Designing a minibinder against an Aphanomyces astaci protein

The binder covers one face of a target helix, lined with alanines, threonines and a histidine, along with nearby loops bearing arginines and aromatic rings. This surface belongs to a formyl transferase C-terminal domain-containing protein from Aphanomyces astaci. All structures and binding effects described here are computed, and none has been measured.

Target sequence: MNMQMWRAVGETVGVMCAFASKSVMLIEMHVPSVADVAAMETHMATWTSPPRLDQVDAGSFFYDRFYNALWVRTADTKWVVVTKVQPAGRKVFTPADFANQNKLHPRTQYEFDAVLKE

Starting binder, 71 residues: GKELILADFLIDFKEDMSSDDVLDNLFPVYTQILRLKESGQPFEVNIEIKYSKKQEKDVKFFNSLVSKALN

In silico complex, binder last:
Amino acid sequence: MNMQMWRAVGETVGVMCAFASKSVMLIEMHVPSVADVAAMETHMATWTSPPRLDQVDAGSFFYDRFYNALWVRTADTKWVVVTKVQPAGRKVFTPADFANQNKLHPRTQYEFDAVLKE
Amino acid sequence: GKELILADFLIDFKEDMSSDDVLDNLFPVYTQILRLKESGQPFEVNIEIKYSKKQEKDVKFFNSLVSKALN
Repeated sequence: MNMQMWRAVGETVGVMCAFASKSVMLIEMHVPSVADVAAMETHMATWTSPPRLDQVDAGSFFYDRFYNALWVRTADTKWVVVTKVQPAGRKVFTPADFANQNKLHPRTQYEFDAVLKE
Repeated sequence: GKELILADFLIDFKEDMSSDDVLDNLFPVYTQILRLKESGQPFEVNIEIKYSKKQEKDVKFFNSLVSKALN
């Protein structure tokens, strides 16, 4: 899943995707400010294994423990910050809940997948 | 006429914190400083950091980063 899909569904409340072979709806998100992007990308550059930002595909995401957020890469090489998700059949999760359920670590790249129809 | 914002940041690192963890705790301060700059409101920042000798490289890097942002 990527921001192409999000733009295509941009008239809906949420974005359907998958993680670990389960459907997840991204239900609360915003575009980070210029300051927030500058701070986050500067921080990423200091990590032991910095992501190569020109090679981070749309739908890739990172868990931000401090701000309780998922930073999701968009197709136009920008970010959207997700603050609430709903795994299929579950209540609404914060990113911290989602990270705990899926054993997500800070400073690690993960991928949302497209939802398989059927 | 805008009011001056006074921002105080006090950070005390445990001696055994790793470089990644130290920087993870410093970058929220950097975020706040960049947000203050973006706001256009006048501000002054005071940052006090307690750290061990092995954390000095990360703290000096951070102080340099903040200094550049404030210029």

The binder's first helix makes most of the contacts. At one end, its Asp20 and Asp24 form salt bridges with target Arg107. In the middle, its Phe27 lies against target Thr42, His43 and Thr46, and farther along its Tyr30, Thr31 and Leu34 surround target Ala39. Each design is built on the baseline, the best binder so far, and compared with it. All substitutions are in the binder.

Does F27H/P28F weaken the interaction between the binder and the target?

Result: Yes, it is predicted to weaken it greatly, and the binder can no longer be placed reliably. Histidine puts a smaller, more polar ring where Phe27 spans target Thr42, His43 and Thr46, while phenylalanine adds bulk where Pro28 meets target Phe66. Either could spoil the fit. The starting binder remains the baseline.

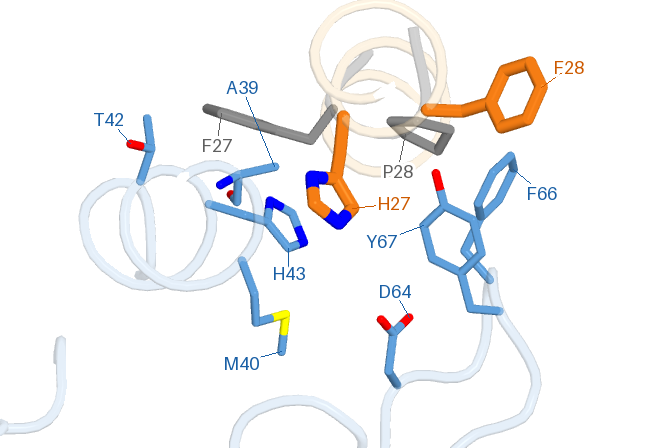
F27H/P28F near target Thr42, His43 and Phe66, with old side chains gray, new ones orange and target residues blue. In every panel, a dashed line is a polar contact in that particular model; the text follows the consensus of the predictions, so the two can differ.

Would D20Y/F27Q/P28Y hurt how this binder sticks to the target?

Result: Yes, it is predicted to hurt badly, leaving no dependable bound structure. Tyrosine lacks the charge that pairs binder Asp20 with target Arg107, glutamine replaces the nonpolar Phe27 ring with a polar amide, and position 28 again grows bulky. These effects cannot be separated.

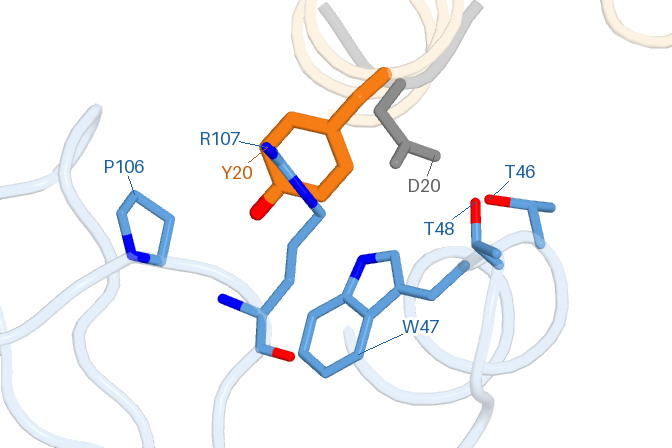
D20Y, overlaid on the baseline pose, near target Trp47, Thr48 and Arg107.

Which bin fits D20E/F27I: stronger binder, weaker binder, or no change?

Result: Weaker binder, by a wide predicted margin, with an uncertain position on the target. Glutamate keeps the charge of Asp20 but is longer, which may misalign it with target Thr48 and Arg107. Isoleucine is hydrophobic but lacks a flat ring. Preserving chemical class is apparently not enough for at least one of these positions.

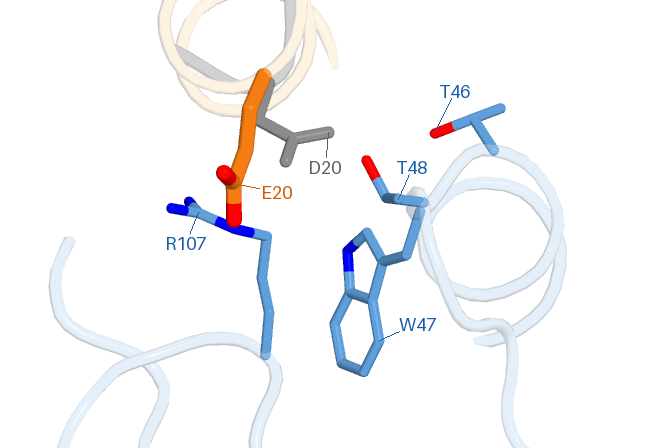
D20E, overlaid on the baseline pose, beside target Thr48 and Arg107.

How is binding affected by L23Y/D24Q?

Result: Very negatively in the prediction, which gives no trustworthy complex. Binder Asp24 forms salt bridges with target Arg65 and Arg107 and a hydrogen bond with His43, and neutral glutamine cannot replace the charge pairing. Binder Leu23 only grazes target His43 and Thr46, but a large tyrosine there might crowd them.

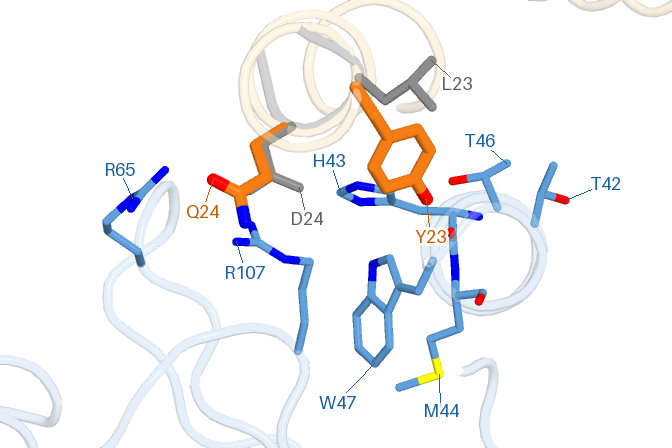
L23Y/D24Q, overlaid on the baseline pose, near target His43, Thr46, Arg65 and Arg107.

If the D24N/Q32E/E38D variant were made, would it lose grip on the target?

Result: Yes, its grip is expected to loosen sharply, and its placement is unresolved. Asparagine keeps the size of Asp24 but removes its charge. Glu32 adds an acid near target Tyr67, and shortening Glu38 may cost its hydrogen bond to target Ser33. Any of these could contribute.

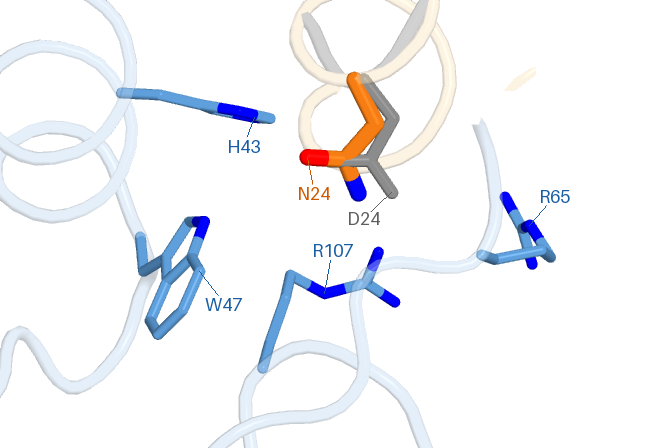
D24N, overlaid on the baseline pose, with target His43, Arg65 and Arg107.

Does D24N/E38Y retain, exceed, or fall short of the baseline's binding?

Result: It falls far short in predicted binding, again without a reliable bound arrangement. Tyrosine puts a bulky ring where Glu38 meets target Ser33 and Ala35. The feature shared with the previous two designs, however, is a neutral residue 24, suggesting that the target's arginines favor an acid there.

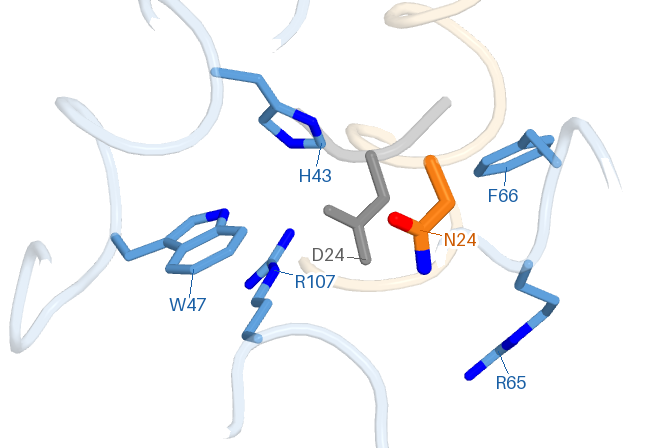
D24N among target His43, Arg65, Phe66 and Arg107.

Does L23M/P28A weaken the interaction with the target?

Result: No, the modelled interaction tightens. Flexible, unbranched Met23 rests against target Thr46, which leucine only brushes, and Ala28 keeps proline's contact with target Phe66. Binder Asp21 gains a salt bridge to target Arg65, and the Asp20 backbone gains a hydrogen bond to target Arg107. Hydrogen bonds to target Thr48 and His43 are lost. Better packing at position 23 may explain the gain, though the substitutions come together. Both enter the baseline.

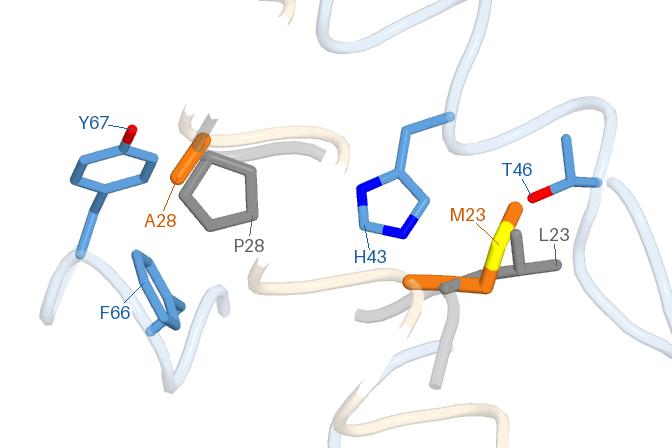
L23M/P28A with target His43, Thr46, Phe66 and Tyr67.

Would N25I/F27M hurt how the binder sticks?

Result: Yes, it is predicted to hurt severely, and no clear binding mode emerges. Binder Asn25 only skims target Phe66, whereas Phe27 is central, making the lost ring the likelier cause. Methionine is nonpolar but may not reproduce that broad, rigid surface against the target helix.

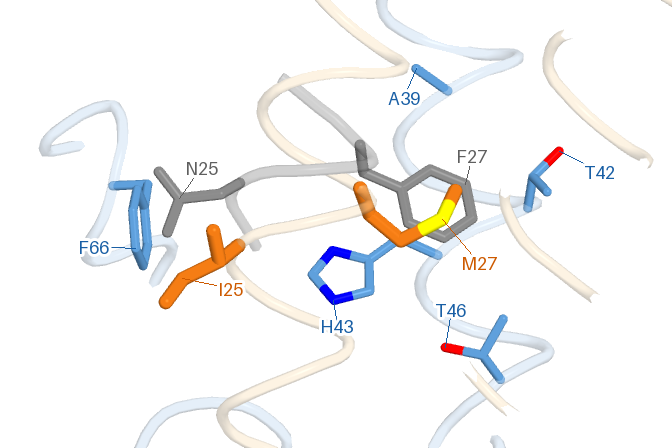
N25I/F27M near target Thr42, His43, Thr46 and Phe66.

Where does F27M/L65T belong: stronger binder, weaker binder, or no change?

Result: A much weaker binder, as computed, with no dependable placement. Besides removing the Phe27 ring, this design swaps Leu65, on the binder's second helix, for a smaller, more polar threonine. Both original residues touch target Thr42, so the pair may strip away its nonpolar cover.

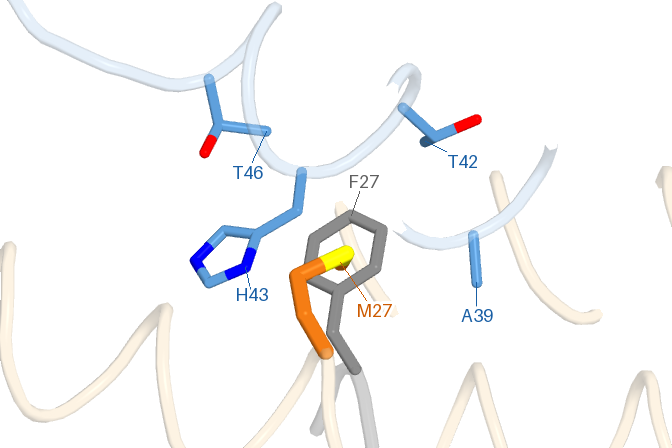
F27M with target Ala39, Thr42, His43 and Thr46.

How is binding affected by M23L/N25Q?

Result: Negatively, according to the prediction. Returning to leucine reduces the contact with target Thr46 to a light touch, and Gln25 loses asparagine's marginal contact with target Phe66. Binder Asp24 regains its hydrogen bond to target His43, apparently without making up the difference. The baseline keeps Met23 and Asn25.

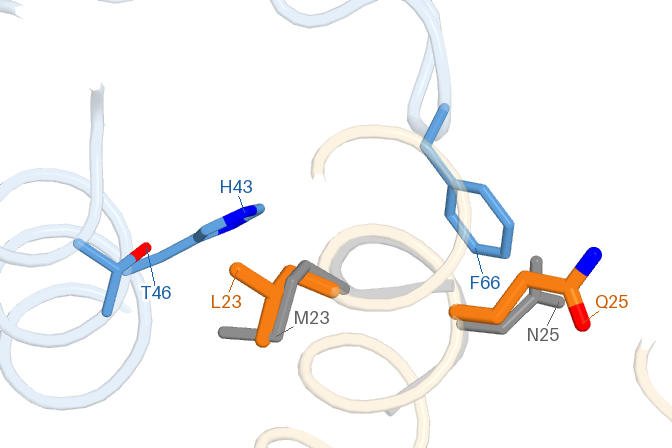
M23L/N25Q beside target His43, Thr46 and Phe66.

If the S19D/T31R variant were made, would it lose grip?

Result: No, its predicted grip stays about the same. Arg31 keeps threonine's contact with target Ala39, reaches target Tyr67 and forms a salt bridge with target Asp64. Residue 19 makes no lasting contact in either form. Elsewhere, binder Asp20 gains hydrogen bonds to target Thr48, but Asp21 lets go of target Arg65 and Tyr30 of target Thr42. The gains and losses may cancel, and neither substitution is kept.

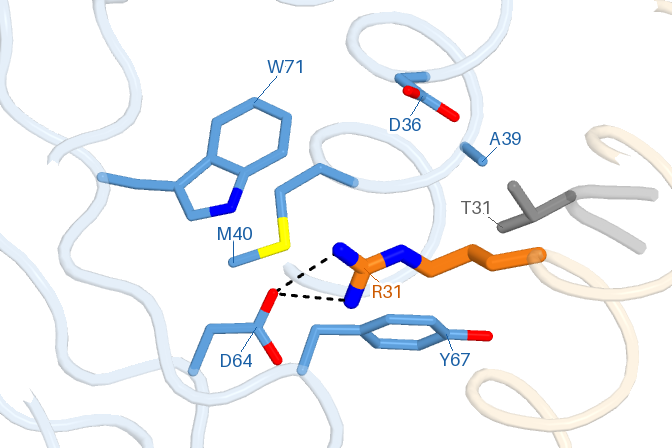
T31R among target Ala39, Asp64 and Tyr67.

Does Q41R/F61L retain, exceed, or fall short of the baseline's binding?

Result: It is predicted to exceed it. Leu61, on the binder's second helix, touches target Thr46 as phenylalanine does, and binder loop residue 41 has no steady contact before or after. The contacts do not explain the improvement. Both substitutions join the baseline.

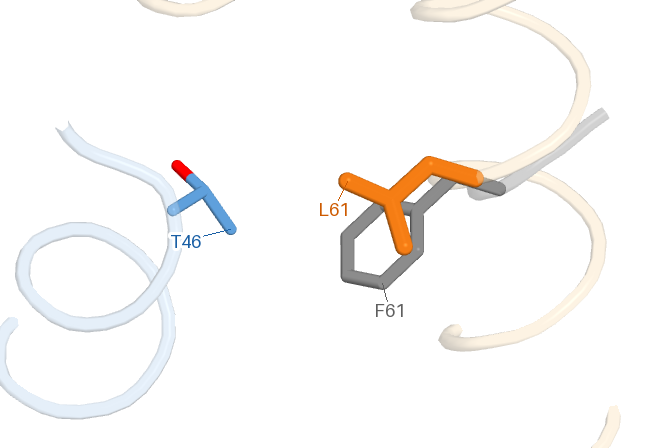
F61L next to target Thr46.

Does M23I/D24N/F27I weaken the interaction?

Result: Yes, the computed interaction is far weaker, and the binder's position becomes uncertain. The design removes the charge pairing Asp24 with target Arg107 and puts branched isoleucines in place of Met23 and Phe27, which both meet target Thr46. Each change is a plausible liability.

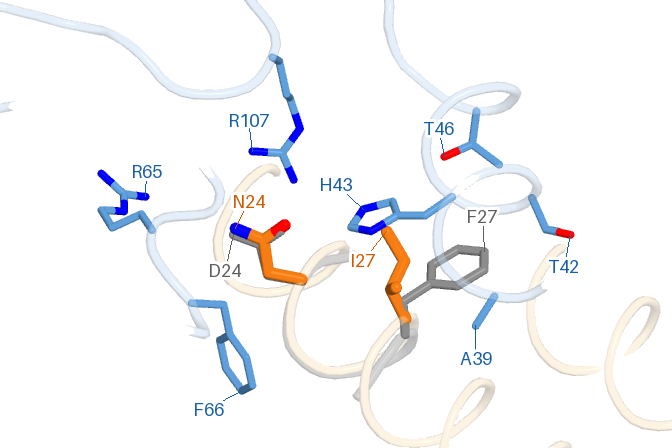
D24N/F27I, overlaid on the baseline pose, near target Thr42, His43, Thr46 and Arg107.

Would A28P/E38Q hurt how the binder sticks to the target?

Result: Yes, it is predicted to hurt a great deal. The restored Pro28 still meets target Phe66, and Gln38 stays against target Ala35 while adding a hydrogen bond to its backbone. Binder Asp21 switches from target Arg65 to Arg107, and Asp20 trades its backbone hydrogen bond to Arg107 for bonds to target Thr48. These contacts offer no clear reason for so large a loss.

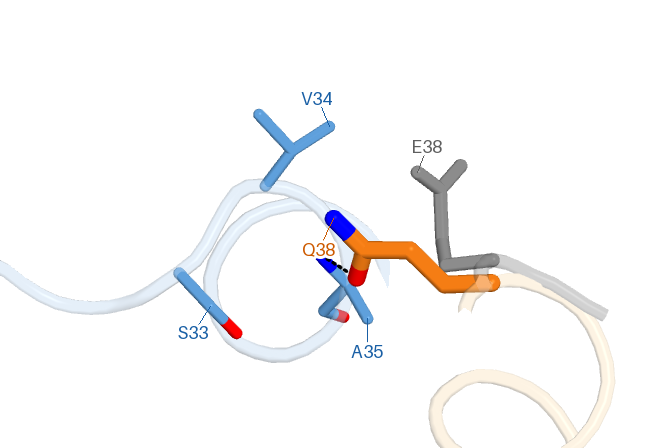
E38Q beside target Ser33, Val34 and Ala35.

Which bin fits D20N/E38D: stronger binder, weaker binder, or no change?

Result: A far weaker binder in the prediction, with a shifted pose. Asn20 still lies against target Arg107 and keeps its backbone hydrogen bond, but the salt bridge is gone. Asp38 still touches target Ala35. The lost charge at position 20 is the more evident explanation, although the shorter residue 38 may contribute.

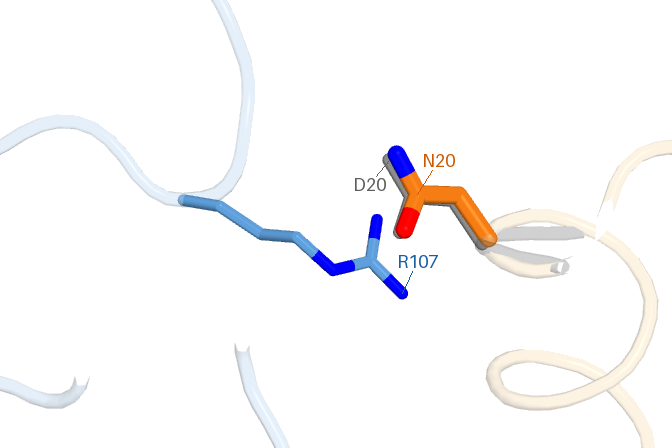
D20N next to target Arg107.

How is binding affected by M23L/S52A?

Result: Negatively, with a large predicted drop. Leu23 only brushes target Thr46, and binder Leu61 loses its contact there too. New hydrogen bonds to target His43, Tyr67 and Ala35 do not appear to compensate. This again suggests that methionine suits position 23, though binder loop residue 52, which has no stable target contact, could act indirectly.

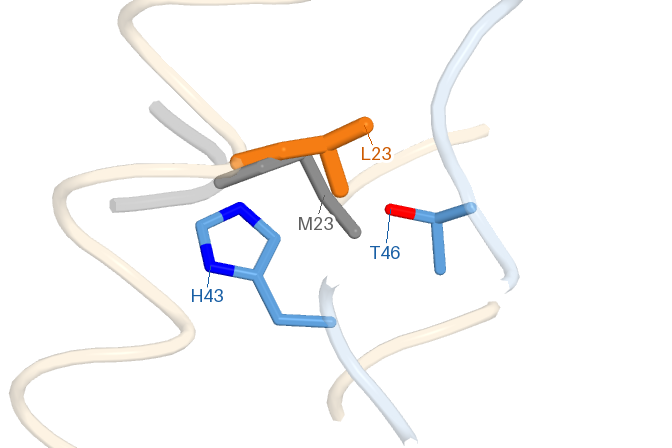
M23L with target His43 and Thr46.

If the F13L/A28P/E38Q variant were made, would it lose grip on the target?

Result: No, its grip is expected to tighten. Pro28 keeps the contact with target Phe66, and Gln38 adds a hydrogen bond to the backbone of target Ala35. Binder Asp20 and Asp24 regain hydrogen bonds to target Thr48 and His43, respectively, while Asp21 releases target Arg65 and Leu61 leaves target Thr46. A28P/E38Q alone fares far worse on the same baseline, so F13L makes the difference in this combination. Binder loop residue 13 has no steady target contact, so it may act through the binder's own fold. All three substitutions enter the baseline.

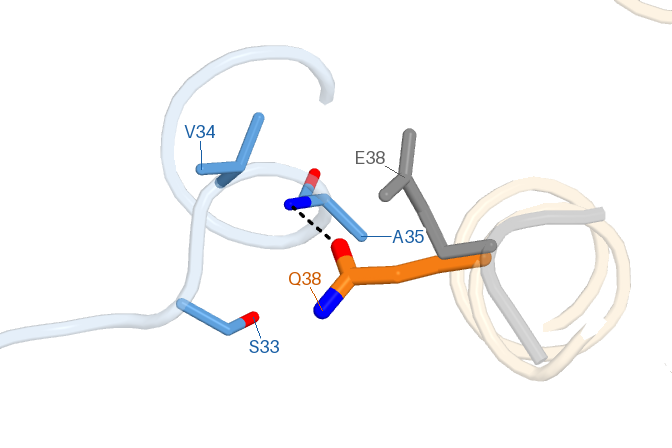
E38Q with target Ser33, Val34 and Ala35.

Does F27P/Y30R/R35S retain, exceed, or fall short of the baseline's binding?

Result: It is predicted to fall far short, with no credible complex. Proline removes the Phe27 aromatic ring and may distort the helix next to Pro28. Arginine brings charge to where Tyr30 covers target Ala39 and Thr42, and serine cannot keep Arg35's salt bridge to target Asp36.

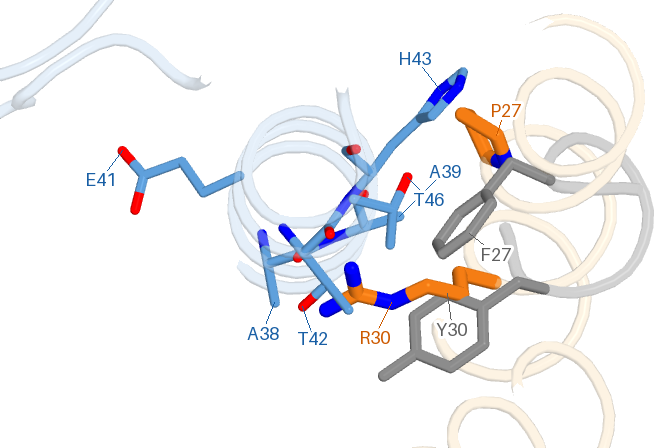
F27P/Y30R, overlaid on the baseline pose, near target Ala39, Thr42, His43 and Thr46.

Does F27N/Y30E/Q32I weaken the interaction with the target?

Result: Yes, the modelled interaction weakens greatly, and the binder finds no reliable position. Two aromatic rings on the target helix give way to smaller polar or charged groups, probably leaving target Ala39 and Thr42 poorly covered. The effect of Ile32, at the rim near target Tyr67, cannot be separated out. The baseline stands.

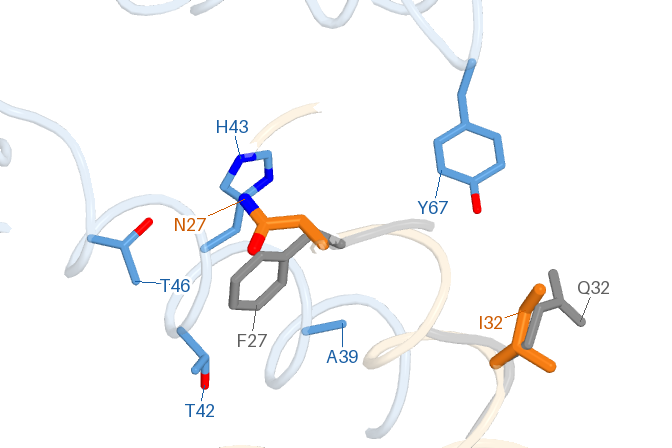
F27N/Q32I, overlaid on the baseline pose, near target Thr42, His43, Thr46 and Tyr67.

The best design overall carries F13L/L23M/E38Q/Q41R/F61L, with position 28 back to its original proline. It is predicted to bind far better than the starting binder, and its interface is modelled with confidence.

Final binder: GKELILADFLIDLKEDMSSDDVMDNLFPVYTQILRLKQSGRPFEVNIEIKYSKKQEKDVKLFNSLVSKALN

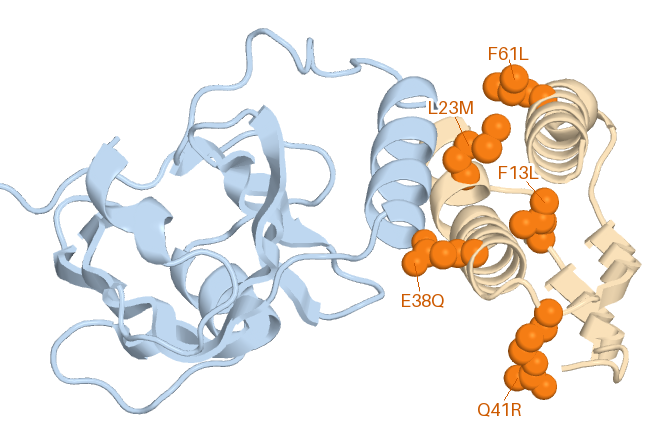
The final complex, with the target pale blue, the binder pale orange and side chains that differ from the start as orange spheres.

What does this target want from a binder? The predictions favor a largely nonpolar helix face with charged ends. At its center, binder Phe27 covers target Thr42, His43 and Thr46, supported by Tyr30, Thr31, Leu34 and Leu65 along the target helix. Every design replacing Phe27 fares far worse, although none changes it alone. Methionine appears preferable to leucine at position 23, where it reaches target Thr46, and position 28 accommodates a compact proline or alanine against target Phe66, depending on the rest of the sequence.

At one end, the predictions favor short acids, binder Asp20 and Asp24, facing target Arg107. At the other, the best design pairs Arg35 with target Asp36 and Gln38 with the backbone of target Ala35. The changes to avoid, as far as these combined substitutions show, are neutralizing either aspartate, removing the aromatic rings at 27 and 30, and adding bulk at 28. Residues outside the interface also deserve attention, since a change such as F13L can decide whether the same interface substitutions are predicted to help or hurt.